# Fitting a helical minibinder to a bacterial ACT domain protein

How can a small helical protein grip a surface that mixes oily, polar and charged chemistry? This site, on a bacterial ACT domain-containing protein, spreads tyrosine rings and small hydrophobic side chains among acidic and basic groups on strands and loops. Each binder side chain must suit its neighbors well enough to repay the cost of displacing water.

Target sequence: MSFSVRRVRYYYVRLEDKPGRGYELLARLASEDINLLAFSVVPYGSMVELTIFPENEAGFAAALAKHGIQISVPQHAFLIQGDDRLGALAEIHKALFDAGVNIYASSGVTDGLGHFGYIIYIKESDHAAASRALGIVS

Starting binder, 63 residues: SREARIREYERQAEQLRRDYEEAKRHLIKKAGGGDAPEVQARIRFHKFKMENHIEALRDYLLN

Backbone model:
Amino acid sequence: MSFSVRRVRYYYVRLEDKPGRGYELLARLASEDINLLAFSVVPYGSMVELTIFPENEAGFAAALAKHGIQISVPQHAFLIQGDDRLGALAEIHKALFDAGVNIYASSGVTDGLGHFGYIIYIKESDHAAASRALGIVS
Amino acid sequence: SREARIREYERQAEQLRRDYEEAKRHLIKKAGGGDAPEVQARIRFHKFKMENHIEALRDYLLN
Repeated sequence: MSFSVRRVRYYYVRLEDKPGRGYELLARLASEDINLLAFSVVPYGSMVELTIFPENEAGFAAALAKHGIQISVPQHAFLIQGDDRLGALAEIHKALFDAGVNIYASSGVTDGLGHFGYIIYIKESDHAAASRALGIVS
Repeated sequence: SREARIREYERQAEQLRRDYEEAKRHLIKKAGGGDAPEVQARIRFHKFKMENHIEALRDYLLN
């Protein structure tokens, strides 16, 4: 196959909806050499909710706790990476559809050089079926 | 103890539900109503995130 699928962990952080709060979080992660697979921000009531996918989880929670930032318990999603964009997405969506698994959201980017990354959000209770349908080894 | 972890789970789950209701109410207010398909889609996604978070929390605290 021209793509890979991994089950990855992510965490929510809720911050005041103030300029600079996201920068402060990113600067602290950088100071601890914590890199991210993905990062997004959405409004959530009077706050903003950050969704953070650490590349290496070692030290992530401690780094944020050191600076007074609470994180959620770990949650899971599927990360798809490859260079066959439309073919890969069609294959993955068909596999999940045939298994009766709903995709609640997805987010994707390309690097403009023929490589892509996609994150697929699936209900936690469906992750075993999704992993089986996508051929992710246990 | 397990009973203490159950009470903590219930406390946090209830807070997550209240936060969702606040986020939903805020979204509907900003949109001027909740009937448009795109507003409903955003509400459904917020609900998905809240429910999924509660499920992950259950696994973390009780398993």

The binder meets the site with two helices, and each candidate makes one substitution in the baseline, the best design so far. All structures and outcomes here are computed predictions, not laboratory measurements.

## The surface from Gln75 to Gly45

The first candidate, H53N, has an unfavorable predicted effect on binding. The binder's His53, in helix 2, rests against the target's Ser72 and Gln75. Asparagine keeps the Gln75 contact and adds a hydrogen bond to it, but no longer reaches Ser72. The ring's broader coverage seems to be worth more than the new bond, so histidine stays.

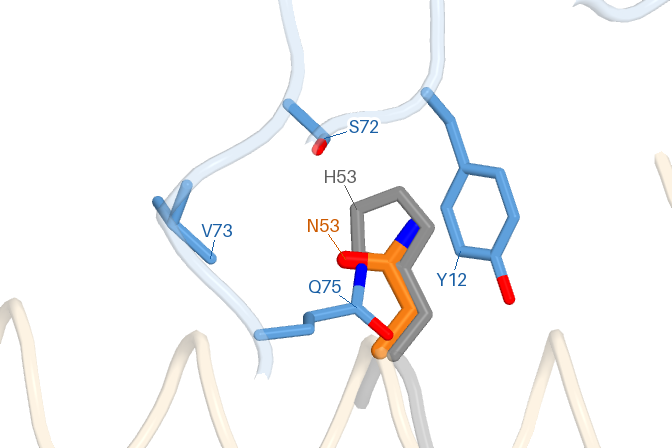
H53N beside the target's Tyr12, Ser72, Val73 and Gln75, with the old side chain in gray, the new one in orange and target residues in blue. Dashes in these pictures mark polar contacts in a single prediction; only those that persist from model to model count as bonds in the text.

The K49I variant is predicted to bind the target worse. The binder's Lys49, also in helix 2, lies against the target's Tyr12 and forms a salt bridge with the target's Glu49. Isoleucine is shorter, branched and uncharged, so it cannot make that bridge. Its placement is too uncertain to say what it does instead.

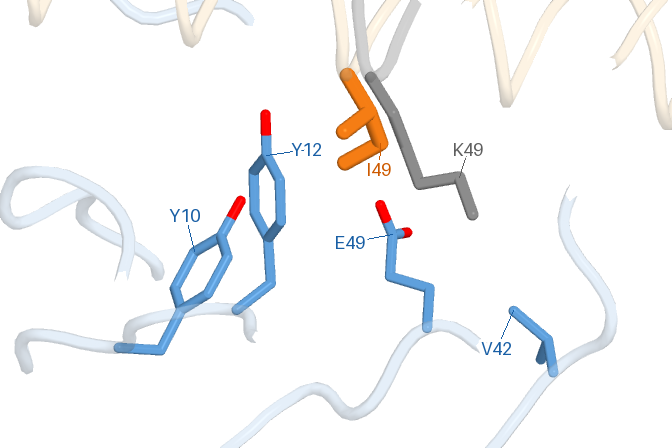
K49I with the target's Tyr10, Tyr12, Val42 and Glu49.

With A56G, computed affinity is compromised. The methyl group of the binder's Ala56 sits against the target's Gln75. Glycine removes that group and generally makes a helix less stable. Either effect could matter, but the variant yields no reliable bound structure to distinguish them.

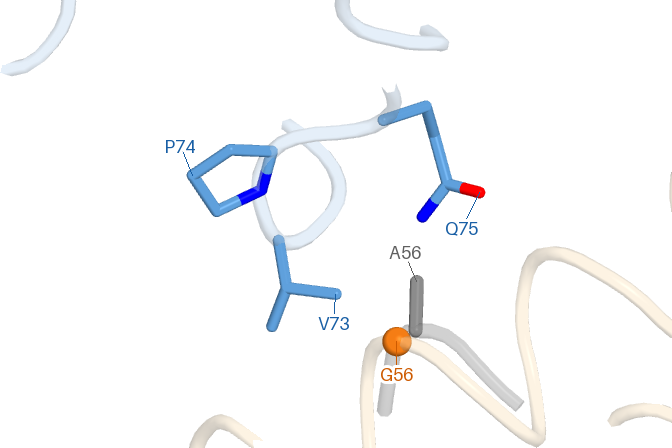
A56G near the target's Val73, Pro74 and Gln75.

H26E leaves predicted binding about as it is. In helix 1, the binder's His26 leans on the target's loop residue Gly45, and glutamate does the same. This contact apparently does not need a ring. With no clear gain, the baseline keeps histidine.

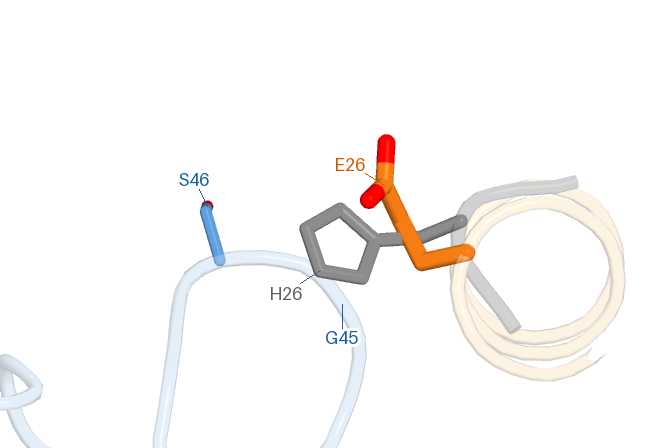
H26E next to the target's Gly45 and Ser46.

The K49H variant is modelled as a poorer binder than the baseline. Histidine at binder position 49 still contacts the target's Tyr12 and even hydrogen-bonds to it, but the salt bridge to the target's Glu49 is gone. Histidine is shorter than lysine and mostly neutral. Taken with the isoleucine result, this suggests that the position needs a positive charge with a long reach.

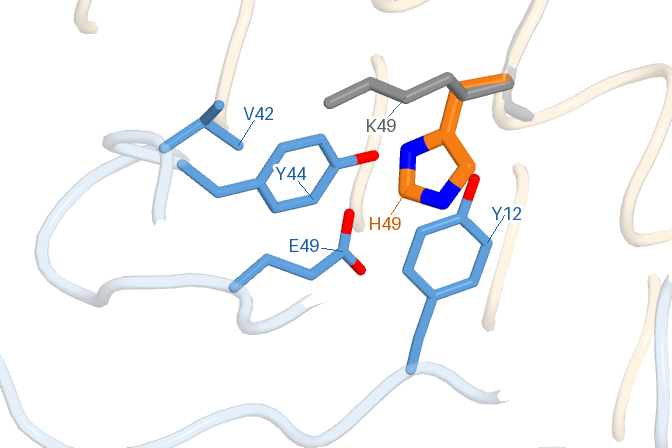
K49H among the target's Tyr12, Val42, Tyr44 and Glu49.

## Around the target's Lys123, Tyr44 and Glu124

For F48D, the predicted effect on binding is strongly favorable. The binder's Phe48, in helix 2, lies against the target's Tyr104, Tyr121, Ile122 and Lys123. Aspartate keeps only Tyr104 and Lys123, but now forms a salt bridge with the lysine.

Its neighbors adjust too. The binder's Glu51 also pairs with Lys123, and the binder's Asn52 gives up side-chain packing on the target's Glu124 while gaining contact and a hydrogen bond with Tyr104. A patch that looked suited to an aromatic ring seems better served by a polar network around the lysine. F48D enters the baseline.

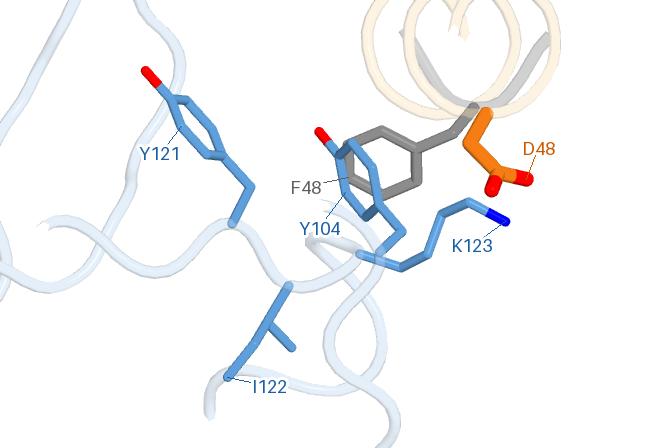
F48D facing the target's Tyr104, Tyr121, Ile122 and Lys123.

The H46W variant is expected to bind about as well as this new baseline. The binder's His46, in helix 2, touches the target's Tyr44. Tryptophan preserves that contact, extends to the target's Pro43 and hydrogen-bonds to its backbone. Further contacts appear elsewhere, including the binder's His26 with the target's Ser46. The contacts do not explain why these additions bring no benefit, and histidine stays.

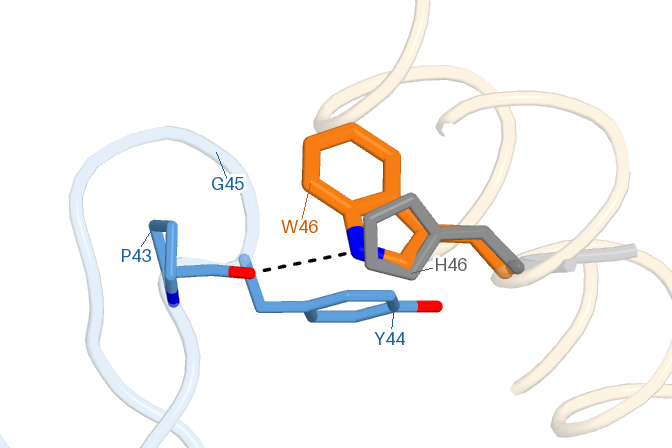
H46W beside the target's Pro43, Tyr44 and Gly45.

Predicted affinity falls with A56Y. Where the binder's alanine touches Gln75, tyrosine also reaches the target's His76 and Glu124, with hydrogen bonds to His127 and to the backbones of His76 and Ile122. However, the binder's Glu51 loses its bridge to Lys123, and its Glu55 comes close to the similarly charged Glu124. The large ring may shift the helix at the expense of these charge interactions. Alanine thus fares better than both a smaller and a larger residue.

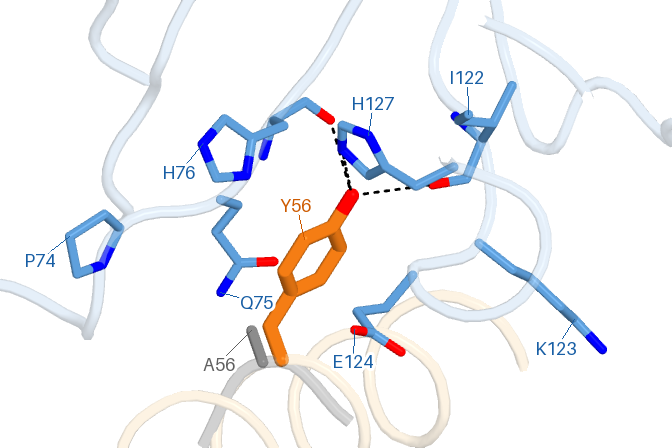
A56Y with the target's Pro74, Gln75, His76, Ile122, Lys123, Glu124 and His127.

E51P greatly weakens modelled binding. The binder's Glu51 bridges to the target's Lys123, whereas proline holds no lasting contact with the target. The binder's Asp48 also loses packing against Lys123, and its His46 leaves Tyr44, although Asp19 and Tyr20 of helix 1 now touch that tyrosine. Proline lacks the backbone NH that a helix uses for hydrogen bonding, so the loss probably reflects a distorted helix 2 as well as a missing charge.

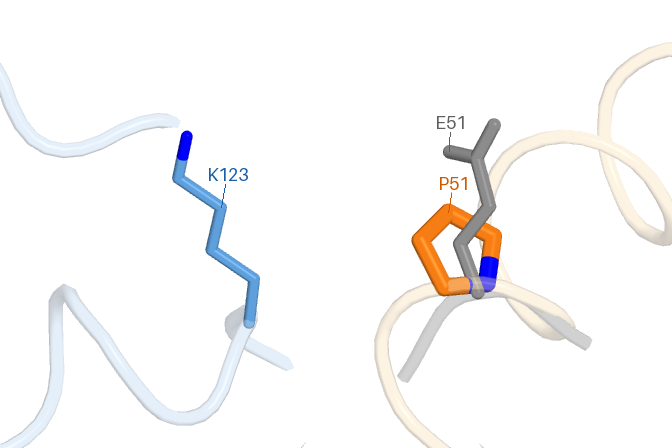
E51P opposite the target's Lys123.

## The target's Arg14, Tyr104 and Val73

The D19E variant is predicted to be about as good a binder as the baseline. In helix 1, the binder's Asp19 forms a salt bridge with the target's Arg14, and the longer glutamate preserves it. Elsewhere, the binder's Ala56 gains contact with the target's Glu124, while its Asp59 draws near that same negative charge. Either acid appears to serve at position 19, and aspartate is retained.

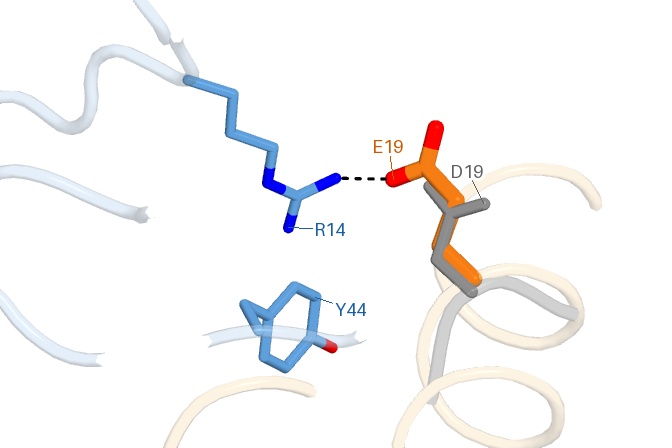
D19E with the target's Arg14 and Tyr44.

N52W has essentially no computed effect on binding. The binder's Asn52, in helix 2, touches the target's Tyr104 and Lys123 and hydrogen-bonds to Tyr104 and the Glu124 backbone. Tryptophan trades those bonds for one to the target's Tyr10 and spreads onto Tyr121 and Ile122.

The binder's His46 gains hydrogen bonds at the target's Tyr44 and Gly45, but its Asp48 loses packing on Tyr104 and Lys123, and its Phe45 leaves the target's Ala105. Gains and losses plausibly cancel, and asparagine stays.

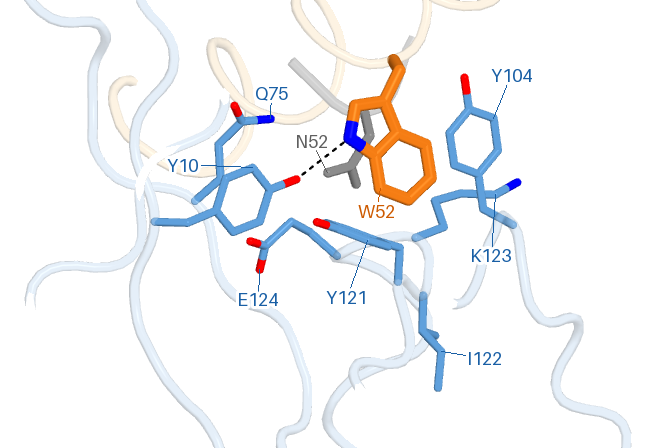
N52W among the target's Tyr10, Gln75, Tyr104, Tyr121, Ile122, Lys123 and Glu124.

The L16K variant binds worse in the prediction. The binder's Leu16, in helix 1, only grazes the target's Arg14. Lysine puts a positive charge close to that arginine, and on the other helix the binder's His53 loses a contact with the target's Tyr12. Repulsion is a likely contributor, though the loss of leucine itself may also matter.

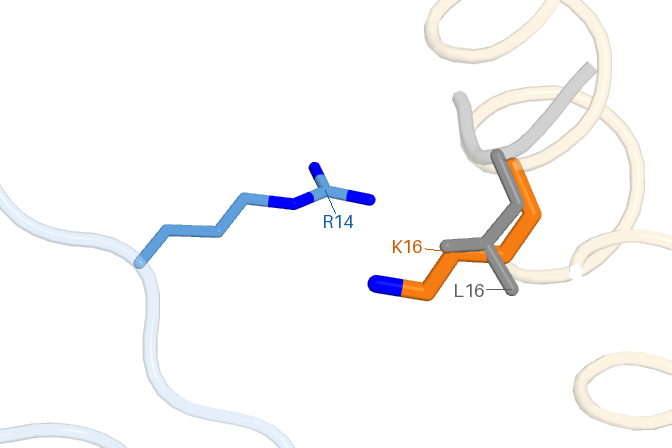
L16K near the target's Arg14.

Modelled affinity is reduced by D19F. Phenylalanine at binder position 19 lies against the target's Arg14 and Tyr44, but cannot reproduce aspartate's salt bridge. Aromatic rings can associate favorably with arginine. Here, however, glutamate is tolerated and the ring is not, which points to negative charge as the useful property.

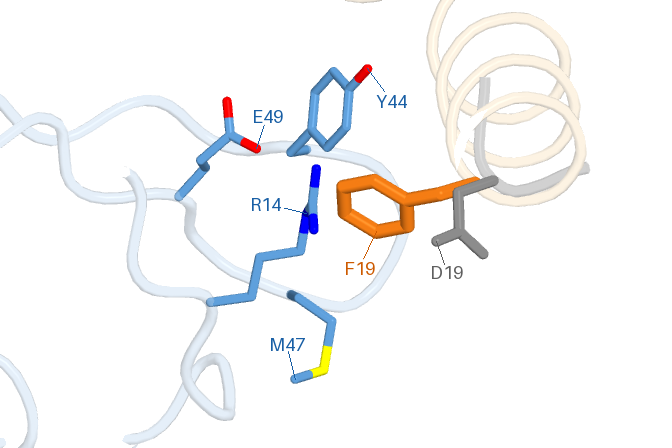
D19F beside the target's Arg14, Tyr44, Met47 and Glu49.

L57D is expected to weaken binding. The binder's Leu57, toward the end of helix 2, makes a hydrophobic contact with the target's Val73, which aspartate scarcely reaches. The binder's Asp59 also moves near the negative charge of the target's Glu124. Valine offers a carboxylate nothing in exchange for lost water, which probably explains the preference for leucine.

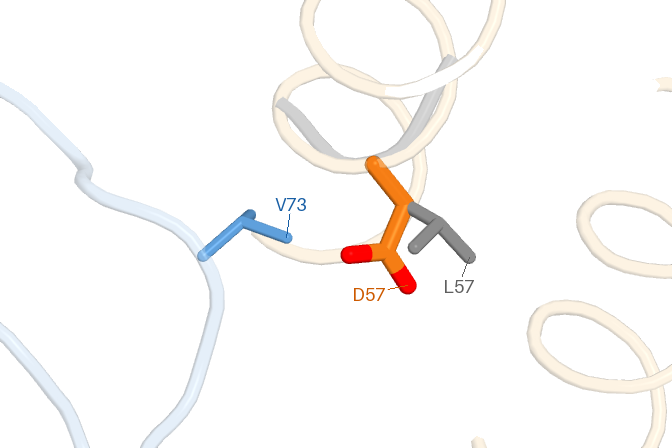
L57D facing the target's Val73.

The L16S variant is computed to be a far worse binder than the baseline. The binder's Leu16 makes only a glancing contact with the target's Arg14, and the serine variant cannot be placed with confidence, so contacts do not account for a drop this large. Since uncharged serine and charged lysine both fare poorly, repulsion cannot be the whole story at this position. Leucine may help hold the binder's own helices in shape.

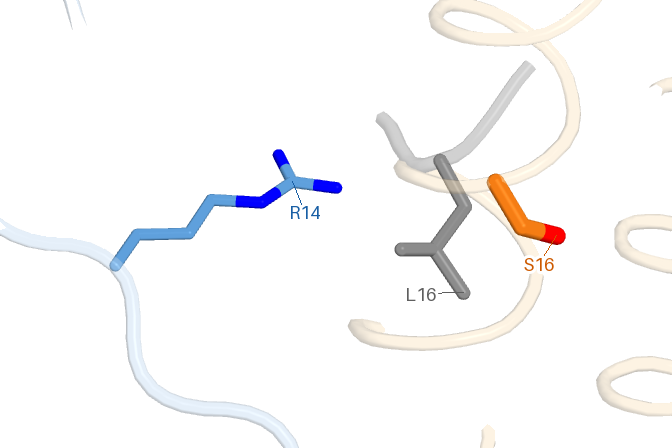
L16S with the target's Arg14.

## The edge by the target's Ala105

For F45V, the predicted effect on binding is roughly neutral. The binder's Phe45, in helix 2, rests on the target's Ala105. The smaller valine gives up that contact and just brushes the target's Tyr104. The aromatic ring seems dispensable, but valine offers no clear advantage and is not carried forward.

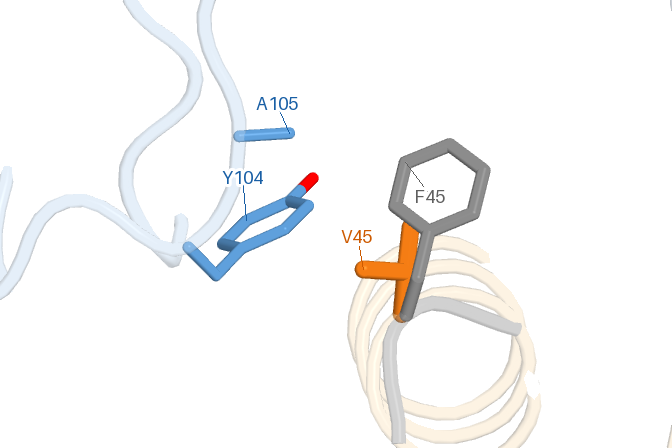
F45V beside the target's Tyr104 and Ala105.

The F45L variant is predicted to bind the target better. In place of phenylalanine's packing on Ala105, the binder's leucine lightly touches both Tyr104 and Ala105, and further along the helix its Ala56 gains contact with the target's Glu124. These small changes do not fully explain the improvement. Leucine is less bulky than phenylalanine and more at home in a helix than valine, so it may let helix 2 seat more comfortably. F45L joins the baseline.

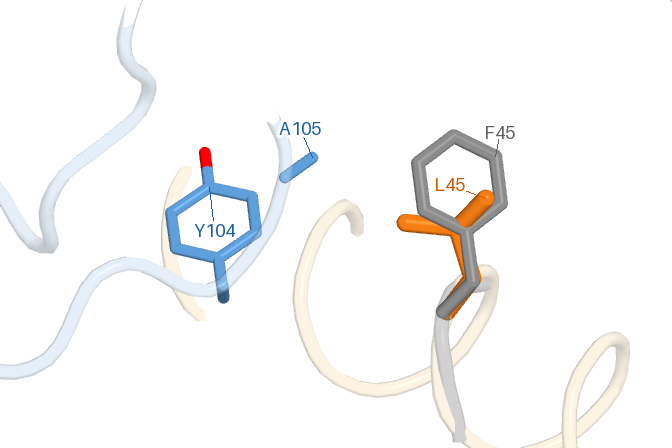
F45L against the target's Tyr104 and Ala105.

## The resulting complex

The best design overall carries F48D and F45L. It is predicted to bind far better than the starting design, and its interface is modelled with confidence.

Final binder: SREARIREYERQAEQLRRDYEEAKRHLIKKAGGGDAPEVQARIRLHKDKMENHIEALRDYLLN

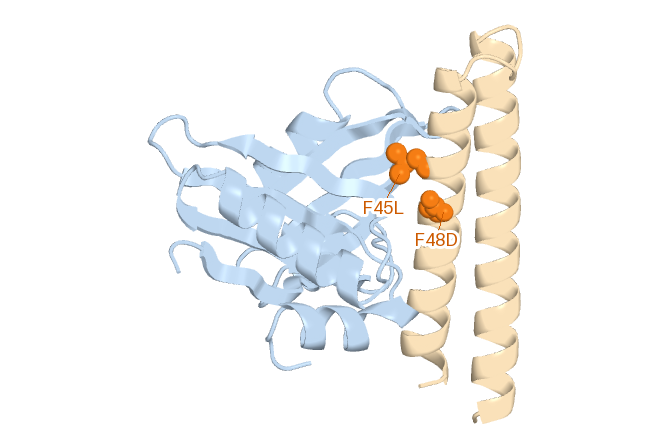
The whole final complex, with the target in pale blue, the binder in pale orange and the side chains that differ from the start as orange spheres.

## What this target asks of a binder

The predictions favor matching the site's charges. The largest gain comes from aspartate at binder position 48, which joins Glu51 in pairing with the target's Lys123. They also favor lysine at binder position 49, reaching past the target's Tyr12 to its Glu49, and either acid at position 19, facing the target's Arg14.

Around these salt bridges, the predictions favor modest, well-fitted side chains on the binder: leucine at 45 by the target's Tyr104 and Ala105, histidine at 53 and alanine at 56 against Gln75, and leucine at 57 on Val73. Leucine at 16 is worth keeping despite its slight contact. Positions 26, 46 and 52 each accept a quite different residue with little predicted change.

The predictions argue against proline or glycine at the tested sites in helix 2, a bulky ring at 56, a positive or small polar residue at 16, an acid facing Val73, and any exchange of a salt bridge for packing alone. Extra contacts and hydrogen bonds are not enough by themselves, so each substitution should be judged by what it does to the charge pairs around it.